Biochemist: How does a binder cover a greasy patch of phenylalanines while accommodating the glutamates beside it? That is the problem at this site on TsaE, a tRNA threonylcarbamoyladenosine biosynthesis protein from Campylobacterota.

The target is: MSKEIRASLSELDKVVSYLEETLPANAIVFLRGDLAAGKTTLTQAIAKARGVEGEVTSPTFSLQHCYGEDLCHYDLYRLEHEEFMQMGLFEEFEKPGWHMVEWGSDALKAFLEGVGYNVAIVEITPHDQRRIYRIET

The starting design, an 82-residue helical minibinder, is: NEEEDEKEEEKDKKELRGAIEIFLDAFMKFDELREKRAAGKEVDEEEYEEAEKEYRKSYRRARRRYRIYRRRRRIRERRRRQ

A model of the two together, with the target as the first chain:
Amino acid sequence: MSKEIRASLSELDKVVSYLEETLPANAIVFLRGDLAAGKTTLTQAIAKARGVEGEVTSPTFSLQHCYGEDLCHYDLYRLEHEEFMQMGLFEEFEKPGWHMVEWGSDALKAFLEGVGYNVAIVEITPHDQRRIYRIET
Amino acid sequence: NEEEDEKEEEKDKKELRGAIEIFLDAFMKFDELREKRAAGKEVDEEEYEEAEKEYRKSYRRARRRYRIYRRRRRIRERRRRQ
Repeated sequence: MSKEIRASLSELDKVVSYLEETLPANAIVFLRGDLAAGKTTLTQAIAKARGVEGEVTSPTFSLQHCYGEDLCHYDLYRLEHEEFMQMGLFEEFEKPGWHMVEWGSDALKAFLEGVGYNVAIVEITPHDQRRIYRIET
Repeated sequence: NEEEDEKEEEKDKKELRGAIEIFLDAFMKFDELREKRAAGKEVDEEEYEEAEKEYRKSYRRARRRYRIYRRRRRIRERRRRQ
């Protein structure tokens, strides 16, 4: 299923509401597009809508930034990797909630779907003074 | 006992990690060849077929190792809570 939502920063609640209505309680969401600030802004908007005011740093997985118990954000760009970090990533994905992933490769997506995870894509692109959110579930 | 469970878990993690790394490498190689062909560039047919074969083989192996890992981890976690 595919959806396109055009929203300014002040209208992000439209995107958040759609995701809350569409995604299951446990989901992996790949964030794509050219606007890195837009990816983080979406996660923060979701956290705000859930009443979470700030990030809780993970003591054991430095790629991960969590907002409450059910929302975590991962930036895989700097995955230089050691095998242990990739292993720790899969353990984190088994925890309940939404896992918002920047820089998730097509290989990682194919693997996660093949082993039974729900993986959605949110692609964020600029459009005039707004952004287009293309959501694939 | 807990020490044996921890040793088994570390072995399971190591085996899974190795399989996933092989898959990710194979996927990247095959995907590169697919992109070349889609762009209209010539791709050695034997190289393409070999990369596809390794991609599919490594995918099945990694998927199987992951399922085993998850099952054993769940069993060990249940024991610790009891």

Structural biologist: Every structure and effect we discuss is computed, and none is measured.

Biochemist: After R70A, how well does this binder bind?

Structural biologist: Less well, by prediction. Arg70, on the binder's second helix, forms a salt bridge with target Glu94. Alanine has neither the reach nor the charge for that, and the mutant cannot be placed reliably. The starting design stays.

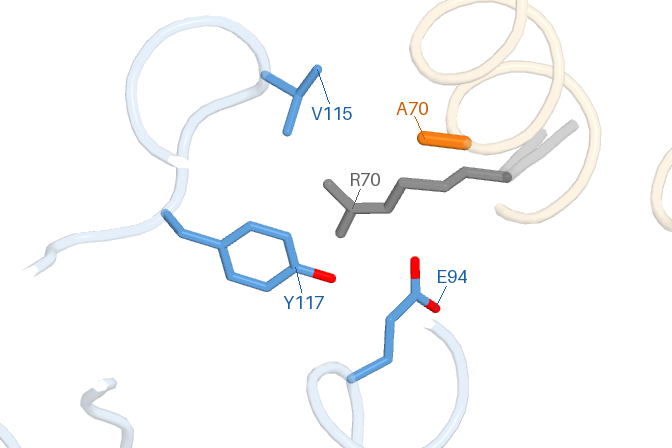
R70A, with the old side chain gray, the new one orange, and target Glu94, Val115 and Tyr117 blue. In every panel, a dashed line is a polar contact in that particular model; a bond that most other predictions lack is treated as absent in the text.

Biochemist: What's the effect of K13Y on binding?

Structural biologist: Negative, as modelled. Lys13, on the binder's first helix, rests against target Met87 and pairs with Glu91. The mutant's position is uncertain, so blaming the lost charge is only an inference. We keep lysine.

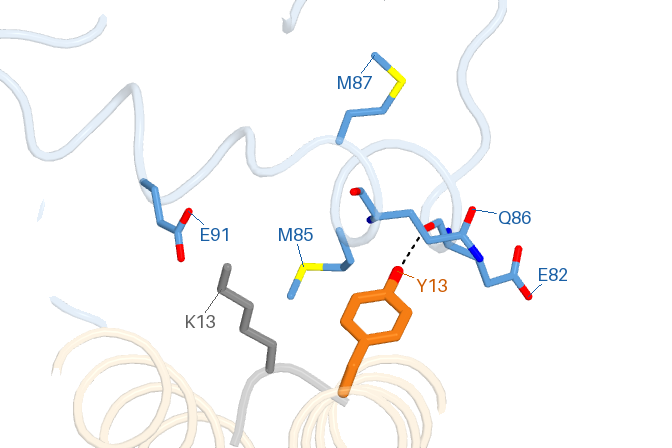
K13Y near target Met85, Met87 and Glu91.

Biochemist: Does R17Y disrupt association with the target?

Structural biologist: No, predicted association is greatly promoted. Arg17, on the binder's first helix, has no stable partner. Tyrosine lies against target Phe84, Met85, Gly88 and Phe90, and hydrogen-bonds to Glu91 and the backbone of Leu89 and Phe90. A ring with a polar tip seems well matched to this mixed surface. Binder Lys13 loses its salt bridge to target Glu91, but binder Glu9 also stops crowding that like charge. This becomes the best design so far.

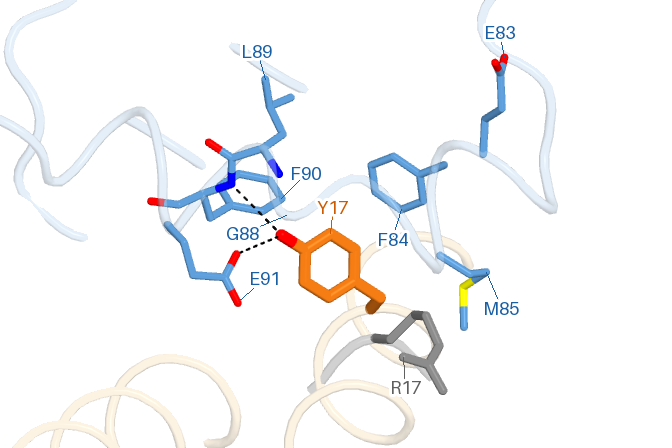
R17Y among target Phe84, Met85, Leu89, Phe90 and Glu91.

Biochemist: Does Y17R together with Y59R reduce binding?

Structural biologist: Yes, predicted binding falls sharply. The binder gives up Tyr17's network and the tyrosine at 59, on its second helix, that hydrogen-bonds to the backbone of target Ala110. No dependable arrangement emerges. Reverting position 17 could account for much of this, leaving Arg59's share unknown.

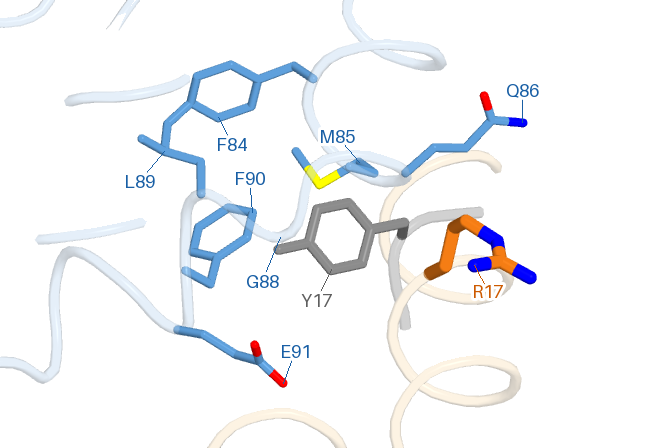
Y17R beside target Phe84, Phe90 and Glu91.

Biochemist: How well does the binder do after F27L?

Structural biologist: It is expected to bind far less well. Phe27, on the binder's first helix, covers target Asp106, Ala107 and Ala110. With leucine there is no trustworthy complex to inspect, but perhaps a broad, flat ring covers these small residues better than a branched chain.

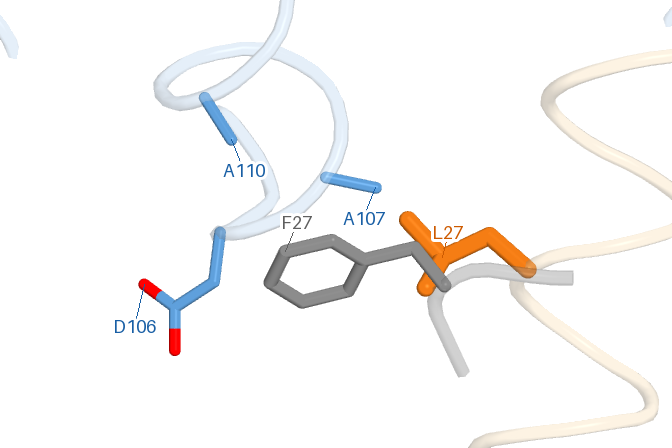
F27L beside target Asp106, Ala107 and Ala110.

Biochemist: What's the effect of Y17I with E21N?

Structural biologist: Strongly negative, by prediction. Binder Ile17 touches target Met87, without tyrosine's aromatic packing or hydrogen bonds. A turn along the helix, binder Glu21 leans on and hydrogen-bonds to target His81, whereas asparagine bonds to Gln86. Binder Lys13 regains its bridge to target Glu91, apparently too little compensation. I suspect the lost tyrosine, though the replacements aren't separated.

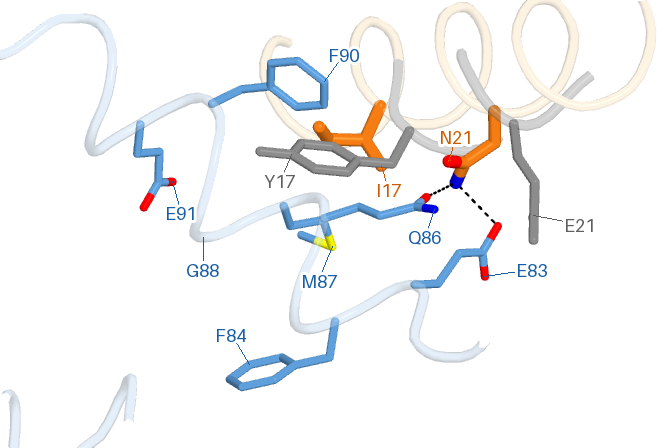
Y17I and E21N near target Phe84, Gln86, Met87 and Glu91.

Biochemist: Does Y17R with D31E disrupt association?

Structural biologist: Yes, severely in the prediction. Binder Asp31, on the first helix, has no lasting contact to lose, while Tyr17 has its whole network. The mutant finds no convincing placement. Removing tyrosine is the likelier cause, and Glu31 can't be judged alone.

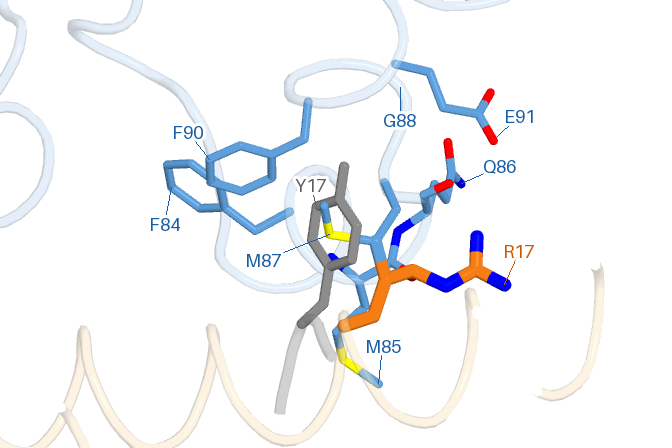
Y17R near target Phe84, Met85, Phe90 and Glu91.

Biochemist: Does K13E with Y69V reduce binding?

Structural biologist: Yes, computed binding drops steeply. Binder Lys13 now only grazes the target around Glu91, while Tyr69, on the binder's second helix, packs against that glutamate and hydrogen-bonds to it. The mutant's geometry is unresolved, but adding a negative charge nearby and removing a hydrogen-bond donor could each hurt.

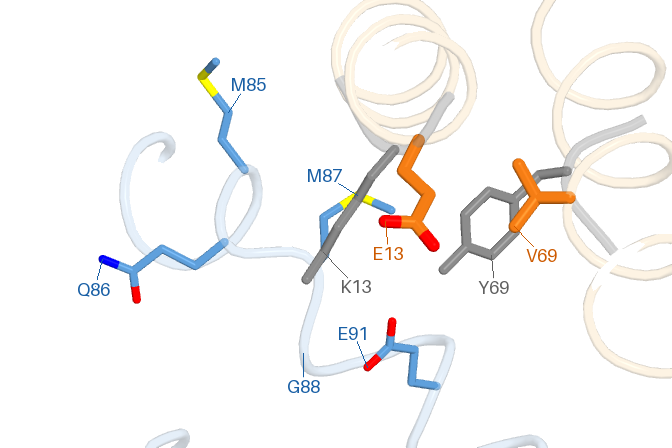
K13E and Y69V near target Met85, Gln86 and Glu91.

Biochemist: After A62F, how well does it bind?

Structural biologist: Far less well, the prediction suggests. Ala62, on the binder's second helix, sits against target Phe111. There is probably no room for another ring, although without a reliable mutant complex a clash remains conjecture.

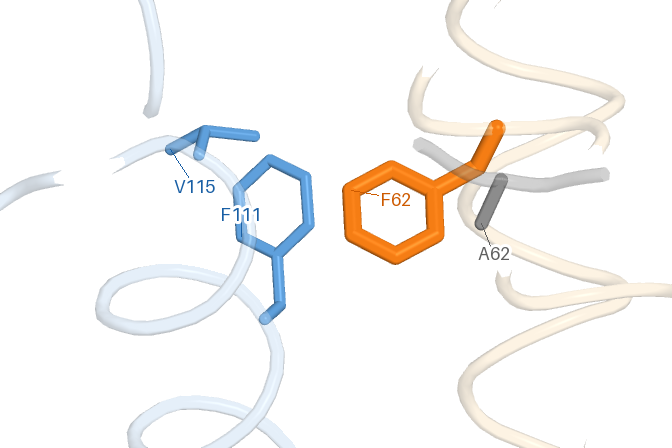
A62F beside target Phe111 and Val115.

Biochemist: And the effect of A19P, briefly?

Structural biologist: Very negative, as computed. Neither residue at binder position 19 keeps contact with the target. Proline lacks the backbone hydrogen that a helix needs, so it may distort the first helix. Consistent with a shift, binder Glu9 again approaches target Glu91, and binder Tyr59 loses its bond to target Ala110.

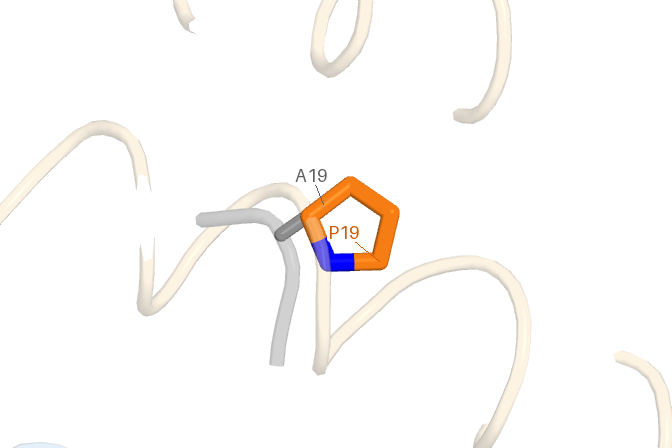
A19P, with no target residue close enough to be drawn.

Biochemist: Does G18F disrupt association?

Structural biologist: No, modelled association is essentially unaffected. Glycine and phenylalanine at this first-helix position both merely brush target Met85, so the added ring seems to find little to cover. The R17Y mutant remains the best design so far.

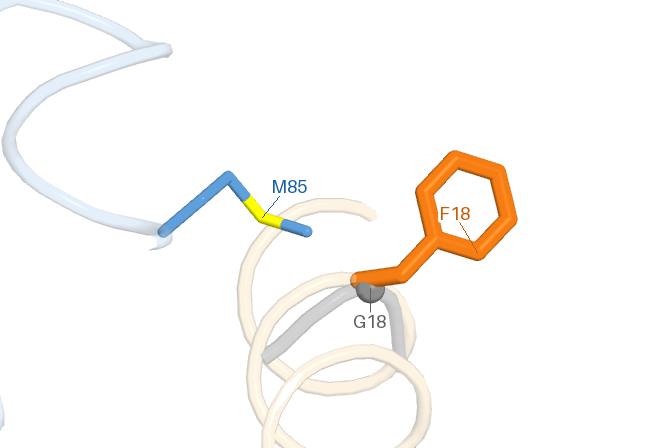
G18F beside target Met85.

Biochemist: Does Y59F reduce binding?

Structural biologist: No, it increases predicted binding. Without its hydroxyl, the binder's ring trades the hydrogen bond to target Ala110 for packing against Phe111 and Gly114. Binder Arg63 meanwhile loses its packing and backbone hydrogen bond at target Gly114. The new nonpolar contact may outweigh those losses here. Phe59 is carried forward with Tyr17.

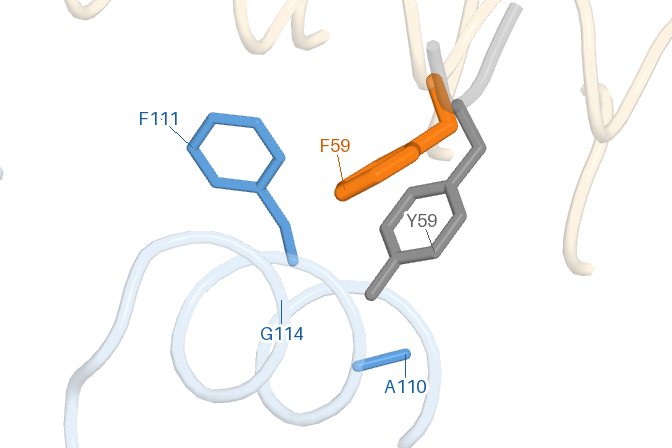
Y59F beside target Ala110, Phe111 and Gly114.

Biochemist: How well does it bind after I20V and L24F together?

Structural biologist: Better than before, by prediction. Both lie on the binder's first helix. Valine keeps isoleucine's contacts with target Phe84, Phe90 and Phe111. Leucine meets only target Ala107, while phenylalanine also reaches Phe84 and Leu108. The pair may fill the hydrophobic patch more snugly, though neither earns separate credit. Both join the best design so far.

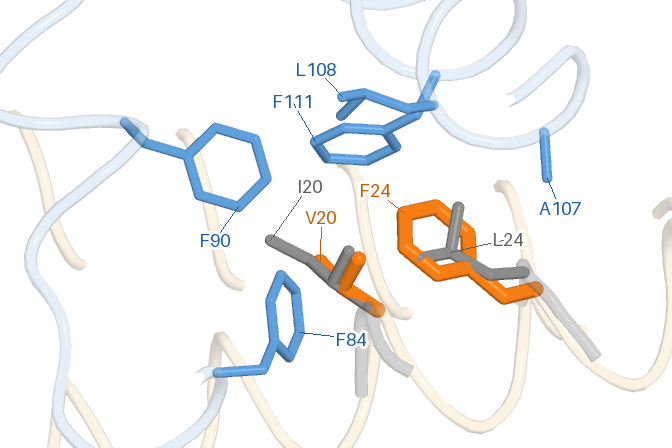
I20V and L24F among target Phe84, Phe90, Ala107, Leu108 and Phe111.

Biochemist: What's the effect of F59Y now?

Structural biologist: Neutral, as modelled. Tyrosine leaves target Phe111, regains the backbone bond to Ala110, and rests on Ala110 and Gly114. Binder Arg63 also returns to that glycine. Phenylalanine's earlier advantage thus seems to depend on its surroundings. We keep Phe59.

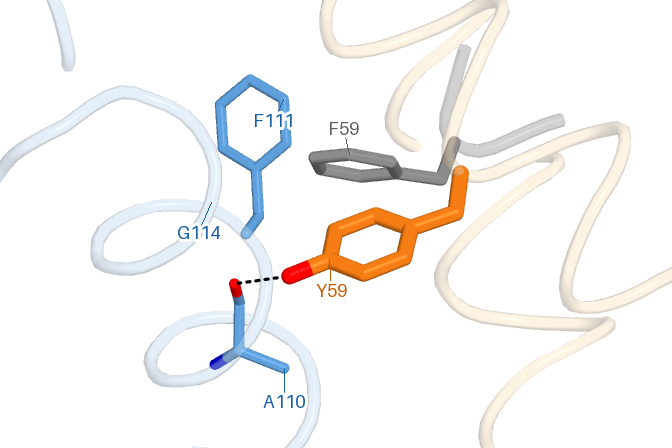
F59Y beside target Ala110, Phe111 and Gly114.

Biochemist: Does F27P disrupt association?

Structural biologist: Yes, predicted association weakens. The binder's ring spans target Asp106, Ala107 and Ala110, whereas proline scarcely reaches Ala107. Proline may strain the helix too, but leucine's poor showing suggests that the ring itself matters.

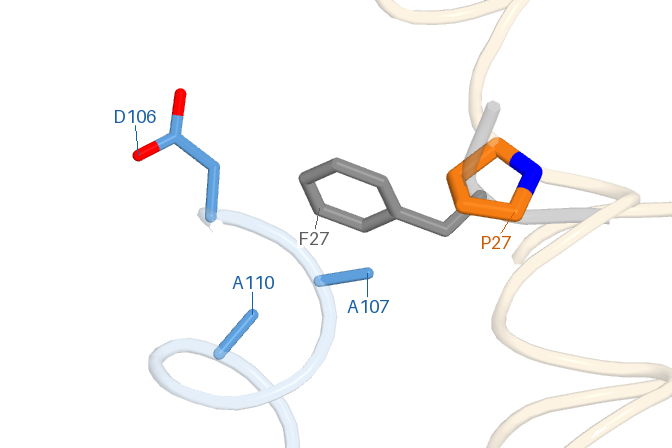
F27P near target Asp106, Ala107 and Ala110.

Biochemist: Does E21R reduce binding?

Structural biologist: No, binding is expected to hold. Like the binder's glutamate, arginine touches and hydrogen-bonds to target His81, though contact with Phe84 goes. Reach and hydrogen bonding may count for more here than the sign of the charge. Binder Glu21 stays.

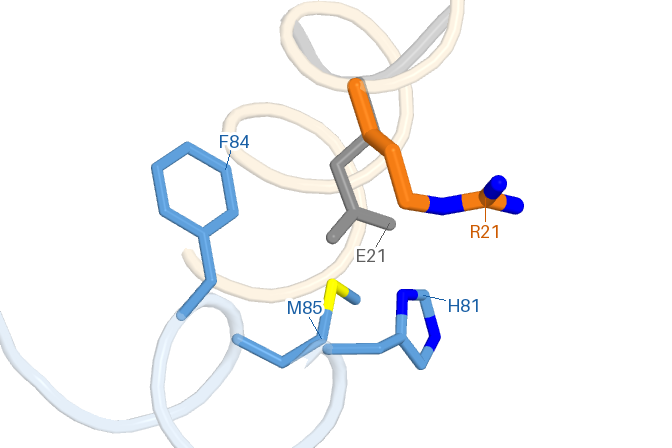
E21R beside target His81, Phe84 and Met85.

Biochemist: After F23M, how well does it bind?

Structural biologist: About as well as before, by prediction. Both side chains reach from the binder's first helix to target Phe111, so a flexible hydrophobic chain apparently serves as well as a ring. We retain Phe23.

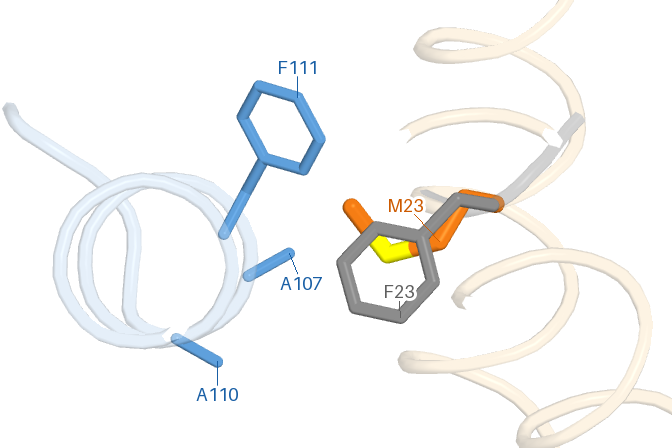
F23M near target Ala107, Ala110 and Phe111.

Biochemist: What's the effect of Y17F with F24H?

Structural biologist: Strongly negative, as computed. Binder Phe17 holds none of tyrosine's contacts, and His24 only skims target His81 and Ala107, abandoning Phe84 and Leu108. Binder Val20 also loses target Phe84, and binder Glu21 loses target His81. The hydroxyl may anchor the ring at 17, and histidine may be too polar at 24, but their effects can't be disentangled. Neither is kept.

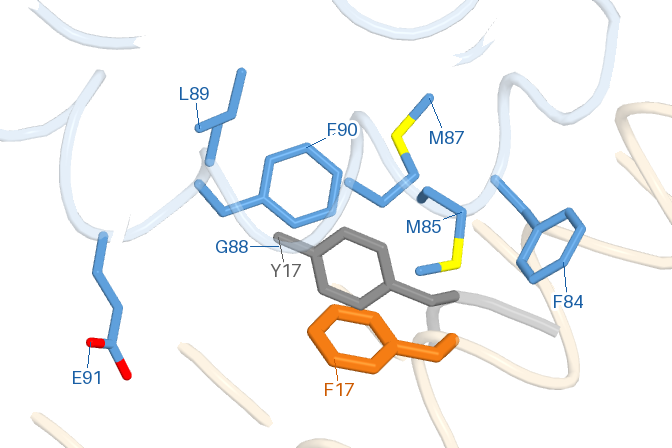
Y17F near target Phe84, Leu89, Phe90 and Glu91.

Biochemist: Which design is best overall?

Structural biologist: The one carrying R17Y, I20V, L24F and Y59F, predicted to bind far better than the start, with a confidently modelled interface.

Its sequence is: NEEEDEKEEEKDKKELYGAVEIFFDAFMKFDELREKRAAGKEVDEEEYEEAEKEYRKSFRRARRRYRIYRRRRRIRERRRRQ

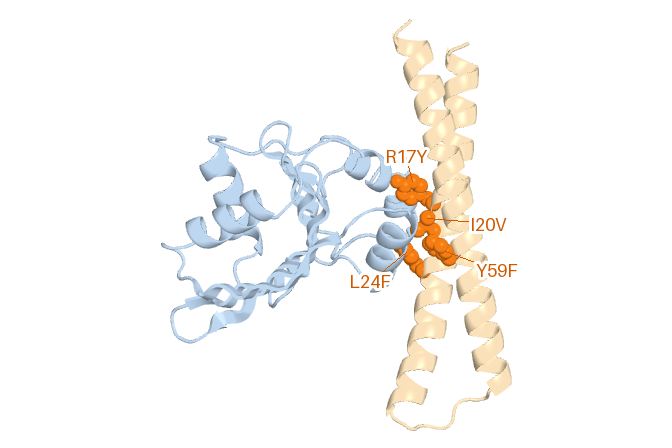
The final complex, with the target pale blue, the binder pale orange, and side chains that differ from the start as orange spheres.

Biochemist: So what does this target want from a binder?

Structural biologist: The predictions favor tyrosine at binder position 17, combining packing on target Phe84 and Phe90 with hydrogen bonds to the backbone and Glu91. Alongside it they favor a hydrophobic binder face: Val20 paired with Phe24, a ring at 27, and a small alanine at 62. At the acidic edge, they favor keeping binder Tyr69 against target Glu91, and binder Arg70 and Arg73 bridging to target Glu94. Binder Tyr66, never varied, adds packing on target Phe90, Phe111 and Val115 and a hydrogen bond to Tyr117.

They allow the binder glutamate or arginine at 21, phenylalanine or methionine at 23, and, once Val20 and Phe24 are present, phenylalanine or tyrosine at 59. They disfavor proline in the first helix, bulk at 62, and giving up Tyr17, Phe27 or Arg70, and they suggest caution in replacing Lys13.